# Side-chain replacements in a minibinder against ribosomal protein uS9

The target was small ribosomal subunit protein uS9 from Platyhelminthes.

Target sequence: MSTKKPYVQVFGRKKTATAVAHCKAGSGMIRVNGRPLELLQPKPLLPKVLEPISLIGEDRFKHLDIRIRVSGGGRVAQVYAVRQALAKAVIAFHQKFVDEYSRKMFKDTLTLFDKTLVVADPRRCEPKKFGGPGARARYQKSYR

Starting binder sequence: SEAERLRRRVRKLKAIAERLRREFSSKELGPKAEKVIAAVKRFDARVNEVIGKPAVTKEDVIELFRMRLDIEELKAKYLAAQ

Modelled complex:
Amino acid sequence: MSTKKPYVQVFGRKKTATAVAHCKAGSGMIRVNGRPLELLQPKPLLPKVLEPISLIGEDRFKHLDIRIRVSGGGRVAQVYAVRQALAKAVIAFHQKFVDEYSRKMFKDTLTLFDKTLVVADPRRCEPKKFGGPGARARYQKSYR
Amino acid sequence: SEAERLRRRVRKLKAIAERLRREFSSKELGPKAEKVIAAVKRFDARVNEVIGKPAVTKEDVIELFRMRLDIEELKAKYLAAQ
């Protein structure tokens, strides 16, 4: 009788860029749009993407296979979306399949370093039910 | 600026190190706390070194966060053994 491997799916976002990460138990493979993470462009931003791995330790990623699909936004925004997806993946995997203490420990560490690793960018979502005439006019004018 | 953000992160870690030193004084904890006490002392010493540097690097800050994470793991093992 076969047993499904445990997995989680998480999302990272920056502006209009969205990264979907599928994380399961594995051998430490991390791919972005089918390519190894280390080949992610632009190269000057690669150390930024690697921050979650550096902060948590490679040992805690050696047991995970993470596949990320990223789309939308520009190249820089996509890097930040991938960065967030990686951080959320390790937190979510440990929450679901390890324990709450590990989840809290990793979440606290990543948040203390840079809260944008964990918290979505609120400027992407502006669902307003109403606004004063000035708010409406400003929206239209500020979008130039 | 990045330099100001890095210094701010180190100040947070300094406050955490001071709290950990008070929490894990060696006097009454016994030998099972030895690993935690040693890790806390090393962390506190390293934080103080980094604060004194003329320029704090991102690598310095990541190292300190890694040391804090290791201490949290050791604390969890110590508390579970109580």

All structures and outcomes below were computed rather than measured, so they remain plausible but untested predictions.

(1) The first candidate made the replacements V61Y/F65I in helix 3 of the starting binder, the initial incumbent. V61 had rested against target F113, and F65 against target L55, T109, L112 and F113. The pair was predicted to impair binding severely and was discarded. No reliable placement of the binder emerged, perhaps because tyrosine crowded the site or isoleucine could not cover the ring's hydrophobic footprint.

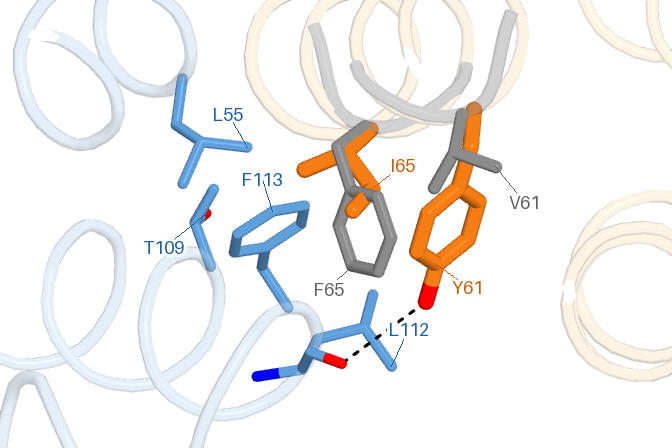
V61Y/F65I beside target L55, T109, L112 and F113, with old side chains in gray, new ones in orange and target residues in blue. In every panel, a dashed line is a polar contact in that particular model; the text follows the consensus of the predictions, so the two can differ.

(2) R66K/R68K shortened two basic side chains in helix 3. R66 had lain against target L55 and I56, while R68 hydrogen-bonded to target T109 and touched L112. The calculation disfavored this candidate, so both arginines stayed. K66 only grazed target S54 and L55, and K68 kept the L112 contact without the hydrogen bond, suggesting that reach and bonding geometry mattered beyond charge.

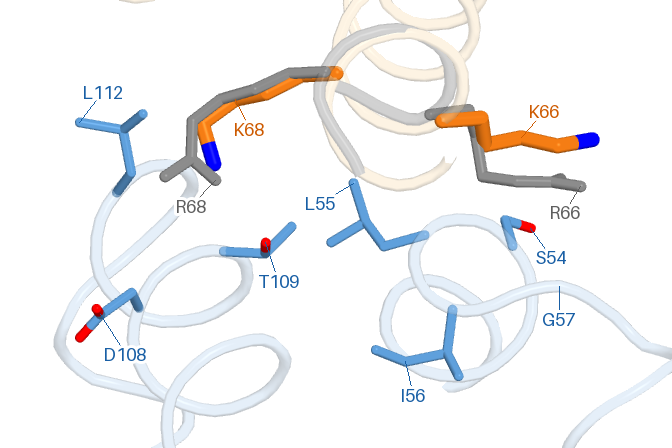
R66K/R68K with target S54, L55, I56, T109 and L112.

(3) F65M/R68Q replaced the binder's ring amid target L55, T109, L112 and F113, along with the arginine bonded to T109. This candidate was predicted to bind far worse than the incumbent. It had no dependable bound arrangement, so a lost aromatic anchor was only a possible explanation.

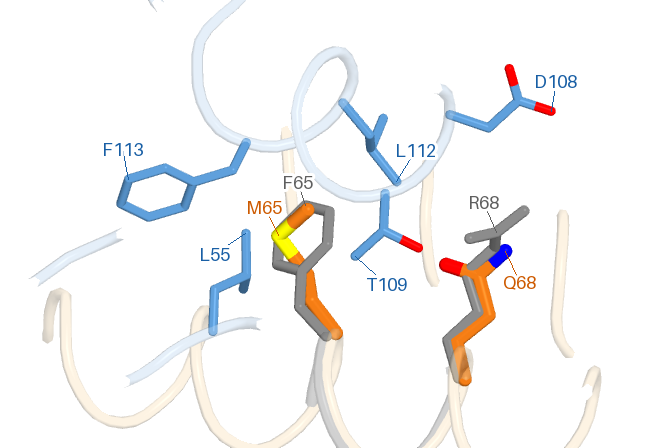
F65M/R68Q with target L55, T109, L112 and F113.

(4) I16M/L69F altered helix 1, where I16 skimmed target L112, and helix 3, where L69 nestled among target I56, M105 and F106. The modelled interface deteriorated sharply, and the incumbent stood. M16 pressed against L112 and F69 additionally reached target R60, but binder R66 lost target L55 and binder R68 lost L112. The new side chains may have displaced their neighbors.

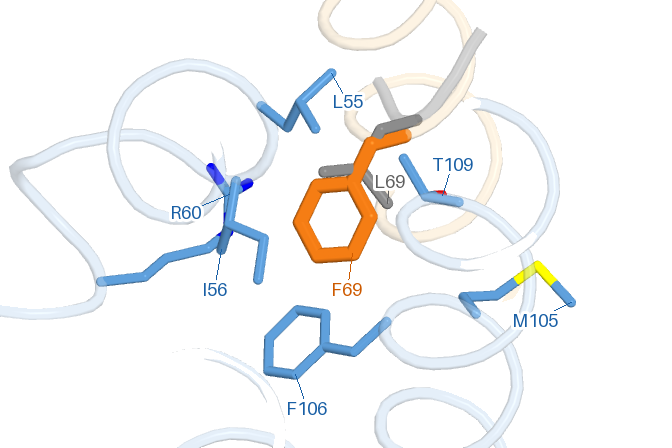
L69F with target I56, R60, M105 and F106.

(5) R68P/D70S changed the binder arginine contacting target T109 and L112, and an aspartate at the fringe of target R60. The calculation strongly disfavored the pair and gave no trustworthy complex. Proline lacks a backbone amide hydrogen and probably disturbed helix 3, although its effect was not separated from that of serine.

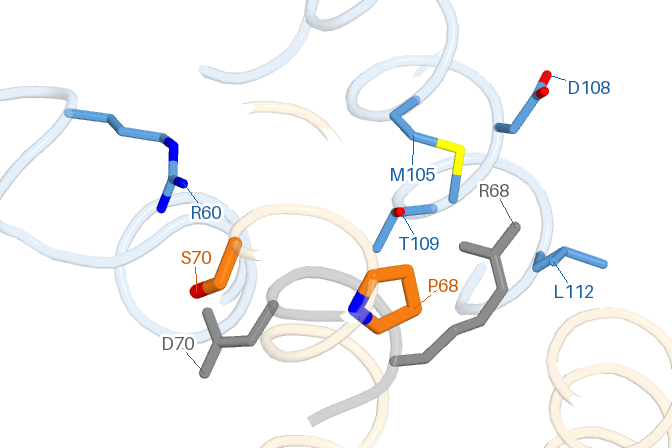
R68P/D70S with target R60, T109 and L112.

(6) R68L/E72F put hydrophobic groups where binder R68 had bonded to target T109, and where E72 had bonded to target Y101 and touched M105. The replacements were predicted to destabilize the complex greatly. L68 merely brushed target L112 and F72 retained only M105. Binder L69 gained contact with T109, apparently too little to repay the missing hydrogen bonds.

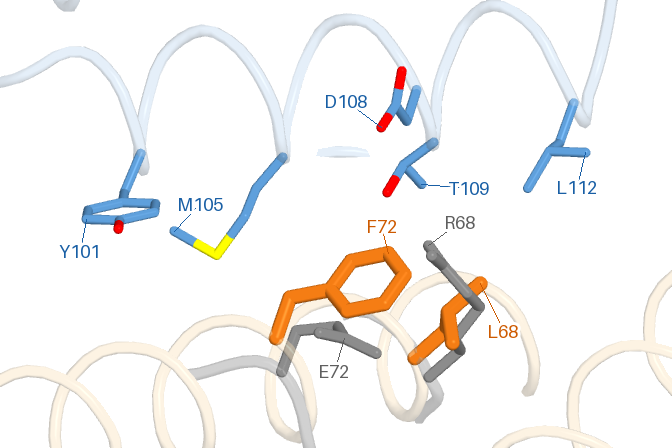
R68L/E72F with target Y101, M105, T109 and L112.

(7) R9K/I16V lay in helix 1, where R9 had leaned on target F113 and bonded to its backbone, and I16 had grazed target L112. This candidate was predicted to bind better and became the incumbent. K9 and V16 preserved those contacts, while binder K12 gained a hydrogen bond to the L112 backbone and binder F65 lost target T109. The smaller side chains may have let helix 1 settle more favorably, though neither could be credited alone.

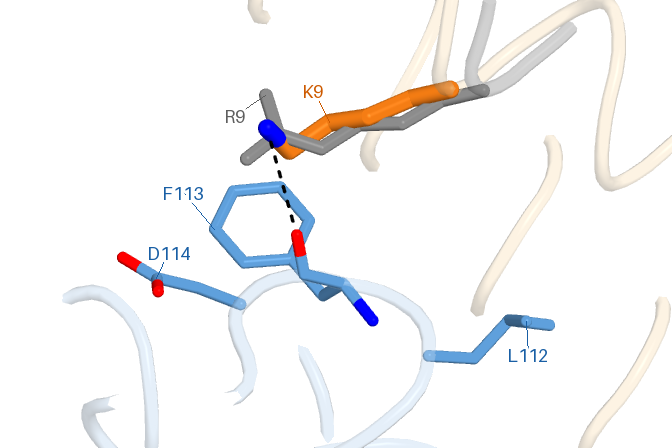
R9K with target L112, F113 and D114.

(8) K9R/F65M restored arginine where binder K9 met target F113, and replaced the ring touching target L55, L112 and F113. Binding was predicted to suffer greatly, so K9 and F65 remained. M65 kept the same partners, and R9 bonded to the backbones of L112 and F113. Despite added packing elsewhere, binder K12 lost its backbone bond and binder K58 its packing against target E51. Flexible methionine plausibly filled the site less well than a flat ring.

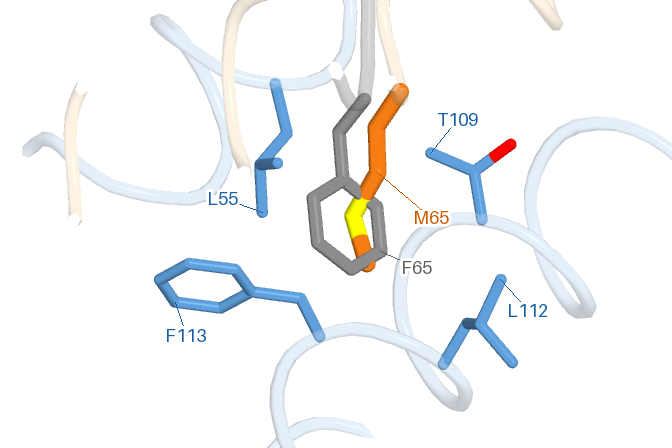
F65M with target L55, T109, L112 and F113.

(9) K58M/R68Q removed two positive charges from helix 3. K58 had formed a salt bridge with target E51, and R68 had engaged target T109 and L112. The modelled interface improved, and both replacements joined K9 and V16 in the incumbent. M58 left E51 for target F113, Q68 kept only the T109 hydrogen bond, and binder E72 picked up a bond to target Y101, as seen in the starting design. Extra hydrophobic cover over F113 may have outweighed the salt bridge.

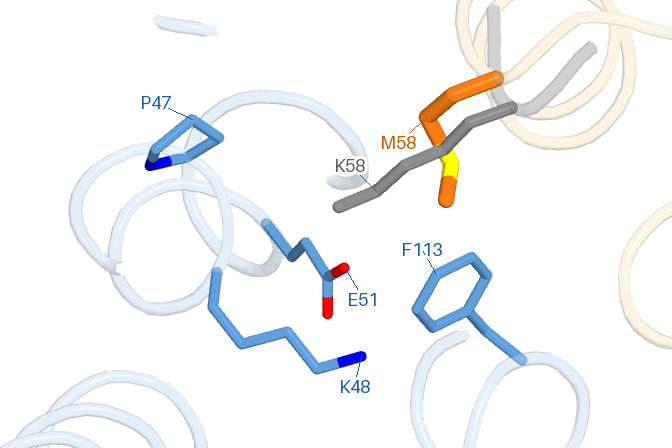
K58M with target P47, K48, E51 and F113.

(10) R5D/K75F changed binder R5, which had no lasting target contact in helix 1, and K75, which skimmed target Y101 from helix 3. The pair was predicted to impair binding and was dropped. Neither new residue held a steady contact, leaving the result without a clear structural explanation.

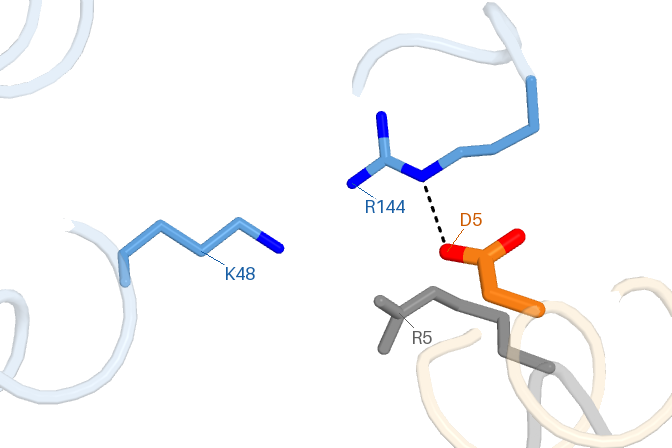
R5D with target K48 and R144.

(11) R5Q/R46F replaced arginines in helices 1 and 2, neither in persistent contact with the target. Predicted binding was essentially unchanged, and the incumbent was kept. The new residues also stayed off the interface, which probably explained the tolerance, although binder R66 lost a hydrogen bond to the backbone of target S54.

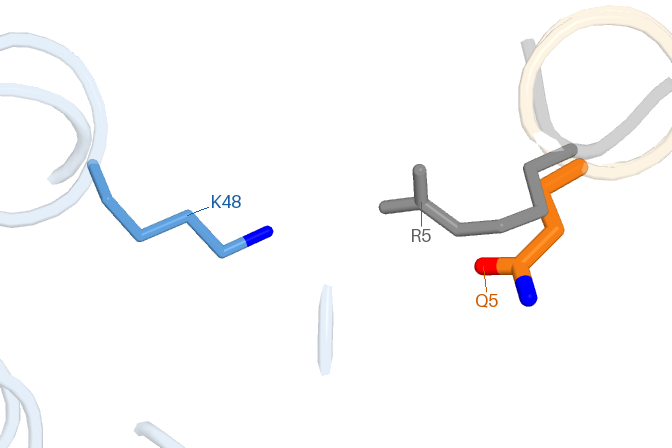
R5Q with target K48.

(12) L69I/E72Q altered the binder leucine touching target I56, R60, M105 and F106, and the glutamate bonded to target Y101. The calculation rated this candidate about level with the incumbent, which stayed. I69 exchanged R60 and F106 for target T109, Q72 kept the hydrogen bonds and added packing against Y101, and binder F65 regained T109. Similar size and bonding ability seemed sufficient, even without the charge.

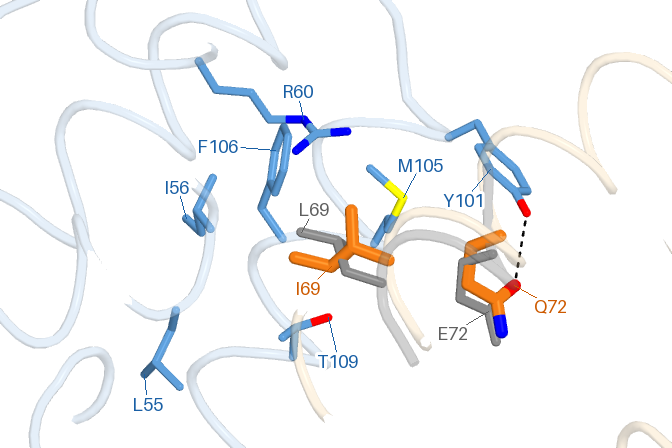
L69I/E72Q with target I56, R60, Y101, M105, F106 and T109.

(13) K12Q/L69V changed the helix 1 lysine bonded to the backbone of target L112, and the leucine among target I56, R60, M105 and F106. A large destabilization of the complex was predicted. Q12 touched L112 without the bond, V69 reached only target M105 and T109, and binder E73 lost M105. The missing bond, an underfilled hydrophobic patch or both could have been responsible.

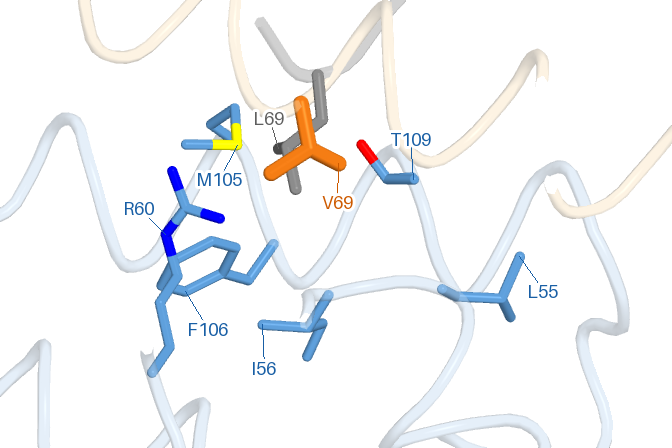
L69V with target I56, R60, M105, F106 and T109.

(14) F65M/E72F replaced the binder's ring against target L55, L112 and F113, and its glutamate against target Y101 and M105. The modelled interface deteriorated markedly. M65 retained its partners, but F72 kept only the backbone hydrogen bond with Y101 and the M105 contact. Binder K12 and Q68 also lost their bonds to the target, suggesting a wider loosening of polar contacts.

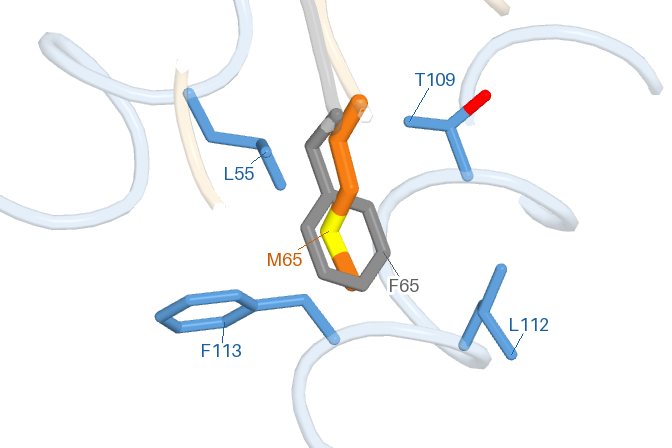
F65M amid target L55, T109, L112 and F113.

(15) R66V/E72T introduced short, branched residues where binder R66 had bonded to the backbone of target S54, and E72 to target Y101. The candidate was predicted to bind much worse. V66 scarcely reached target S54 and L55, T72 held Y101 through the backbone bond alone, and binder L69 lost target R60. Both new residues probably lacked reach, and their branching also suits helices poorly.

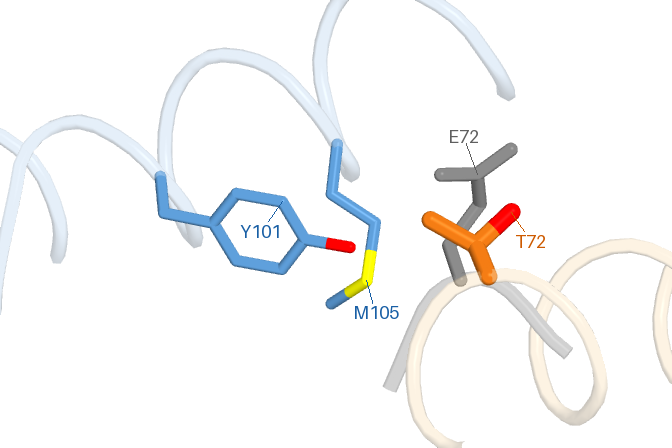
E72T with target Y101 and M105.

(16) E73Q/A76L neutralized the binder glutamate that formed a salt bridge with target R60 and enlarged the alanine resting on target Y101. The calculation disfavored the pair. Q73 still hydrogen-bonded to R60 and L76 still met Y101, but binder E72 lost its bonds to that tyrosine. Weaker charge pairing or crowding by leucine could have accounted for the decline.

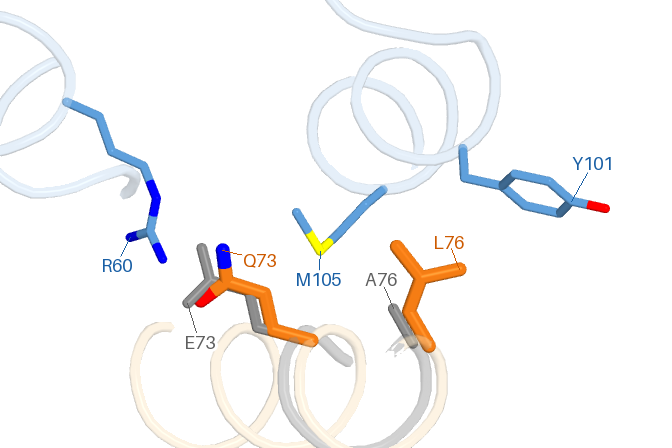
E73Q/A76L with target R60, Y101 and M105.

(17) L13F/I62A enlarged a helix 1 residue in light contact with target L112 and trimmed a helix 3 residue lying against target S54. The replacements were predicted to impair binding heavily, and the binder could not be placed with confidence. Crowding at position 13 or a gap at 62 was conceivable, but there were no contacts to decide between them.

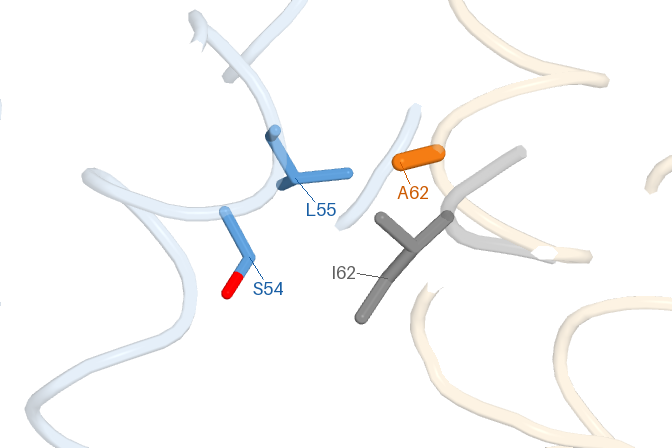
I62A with target S54 and L55.

The best design was candidate 9, carrying R9K/I16V/K58M/R68Q. It was predicted to bind better than the start, with a confidently modelled interface.

Final binder sequence: SEAERLRRKVRKLKAVAERLRREFSSKELGPKAEKVIAAVKRFDARVNEVIGKPAVTMEDVIELFRMQLDIEELKAKYLAAQ

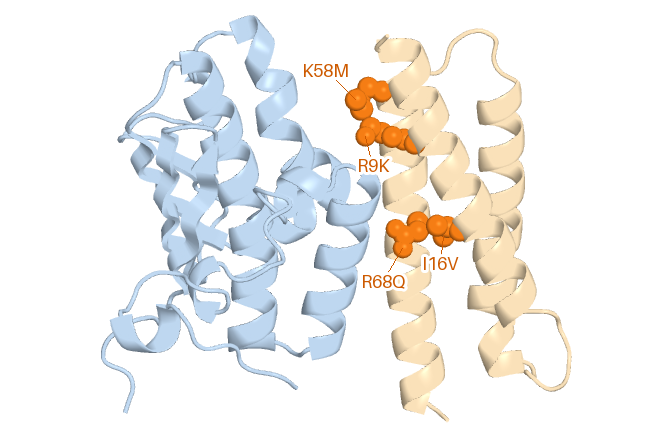
The final complex, with the target in pale blue, the binder in pale orange and side chains differing from the start as orange spheres.

Overall, the predictions favored a hydrophobic face on binder helix 3: F65 against target L55, L112 and F113, M58 and V61 against F113, I62 against target S54, and a leucine-sized residue at 69 against target I56 and M105. Around it they favored polar side chains with enough reach. Binder K9, K12 and R66 bonded to the target backbone at F113, L112 and S54, respectively, binder Q68 to target T109, and glutamate or glutamine at 72 to target Y101, beside the binder's small A76. Binder D70 and E73 paired with target R60.

The predictions disfavored candidates that removed the binder's ring at 65, put phenylalanine or valine at 69, introduced proline into helix 3, or gave up side-chain hydrogen bonds at 12, 66, 68 or 72. Because replacements always came in pairs, each single-position preference remained an inference.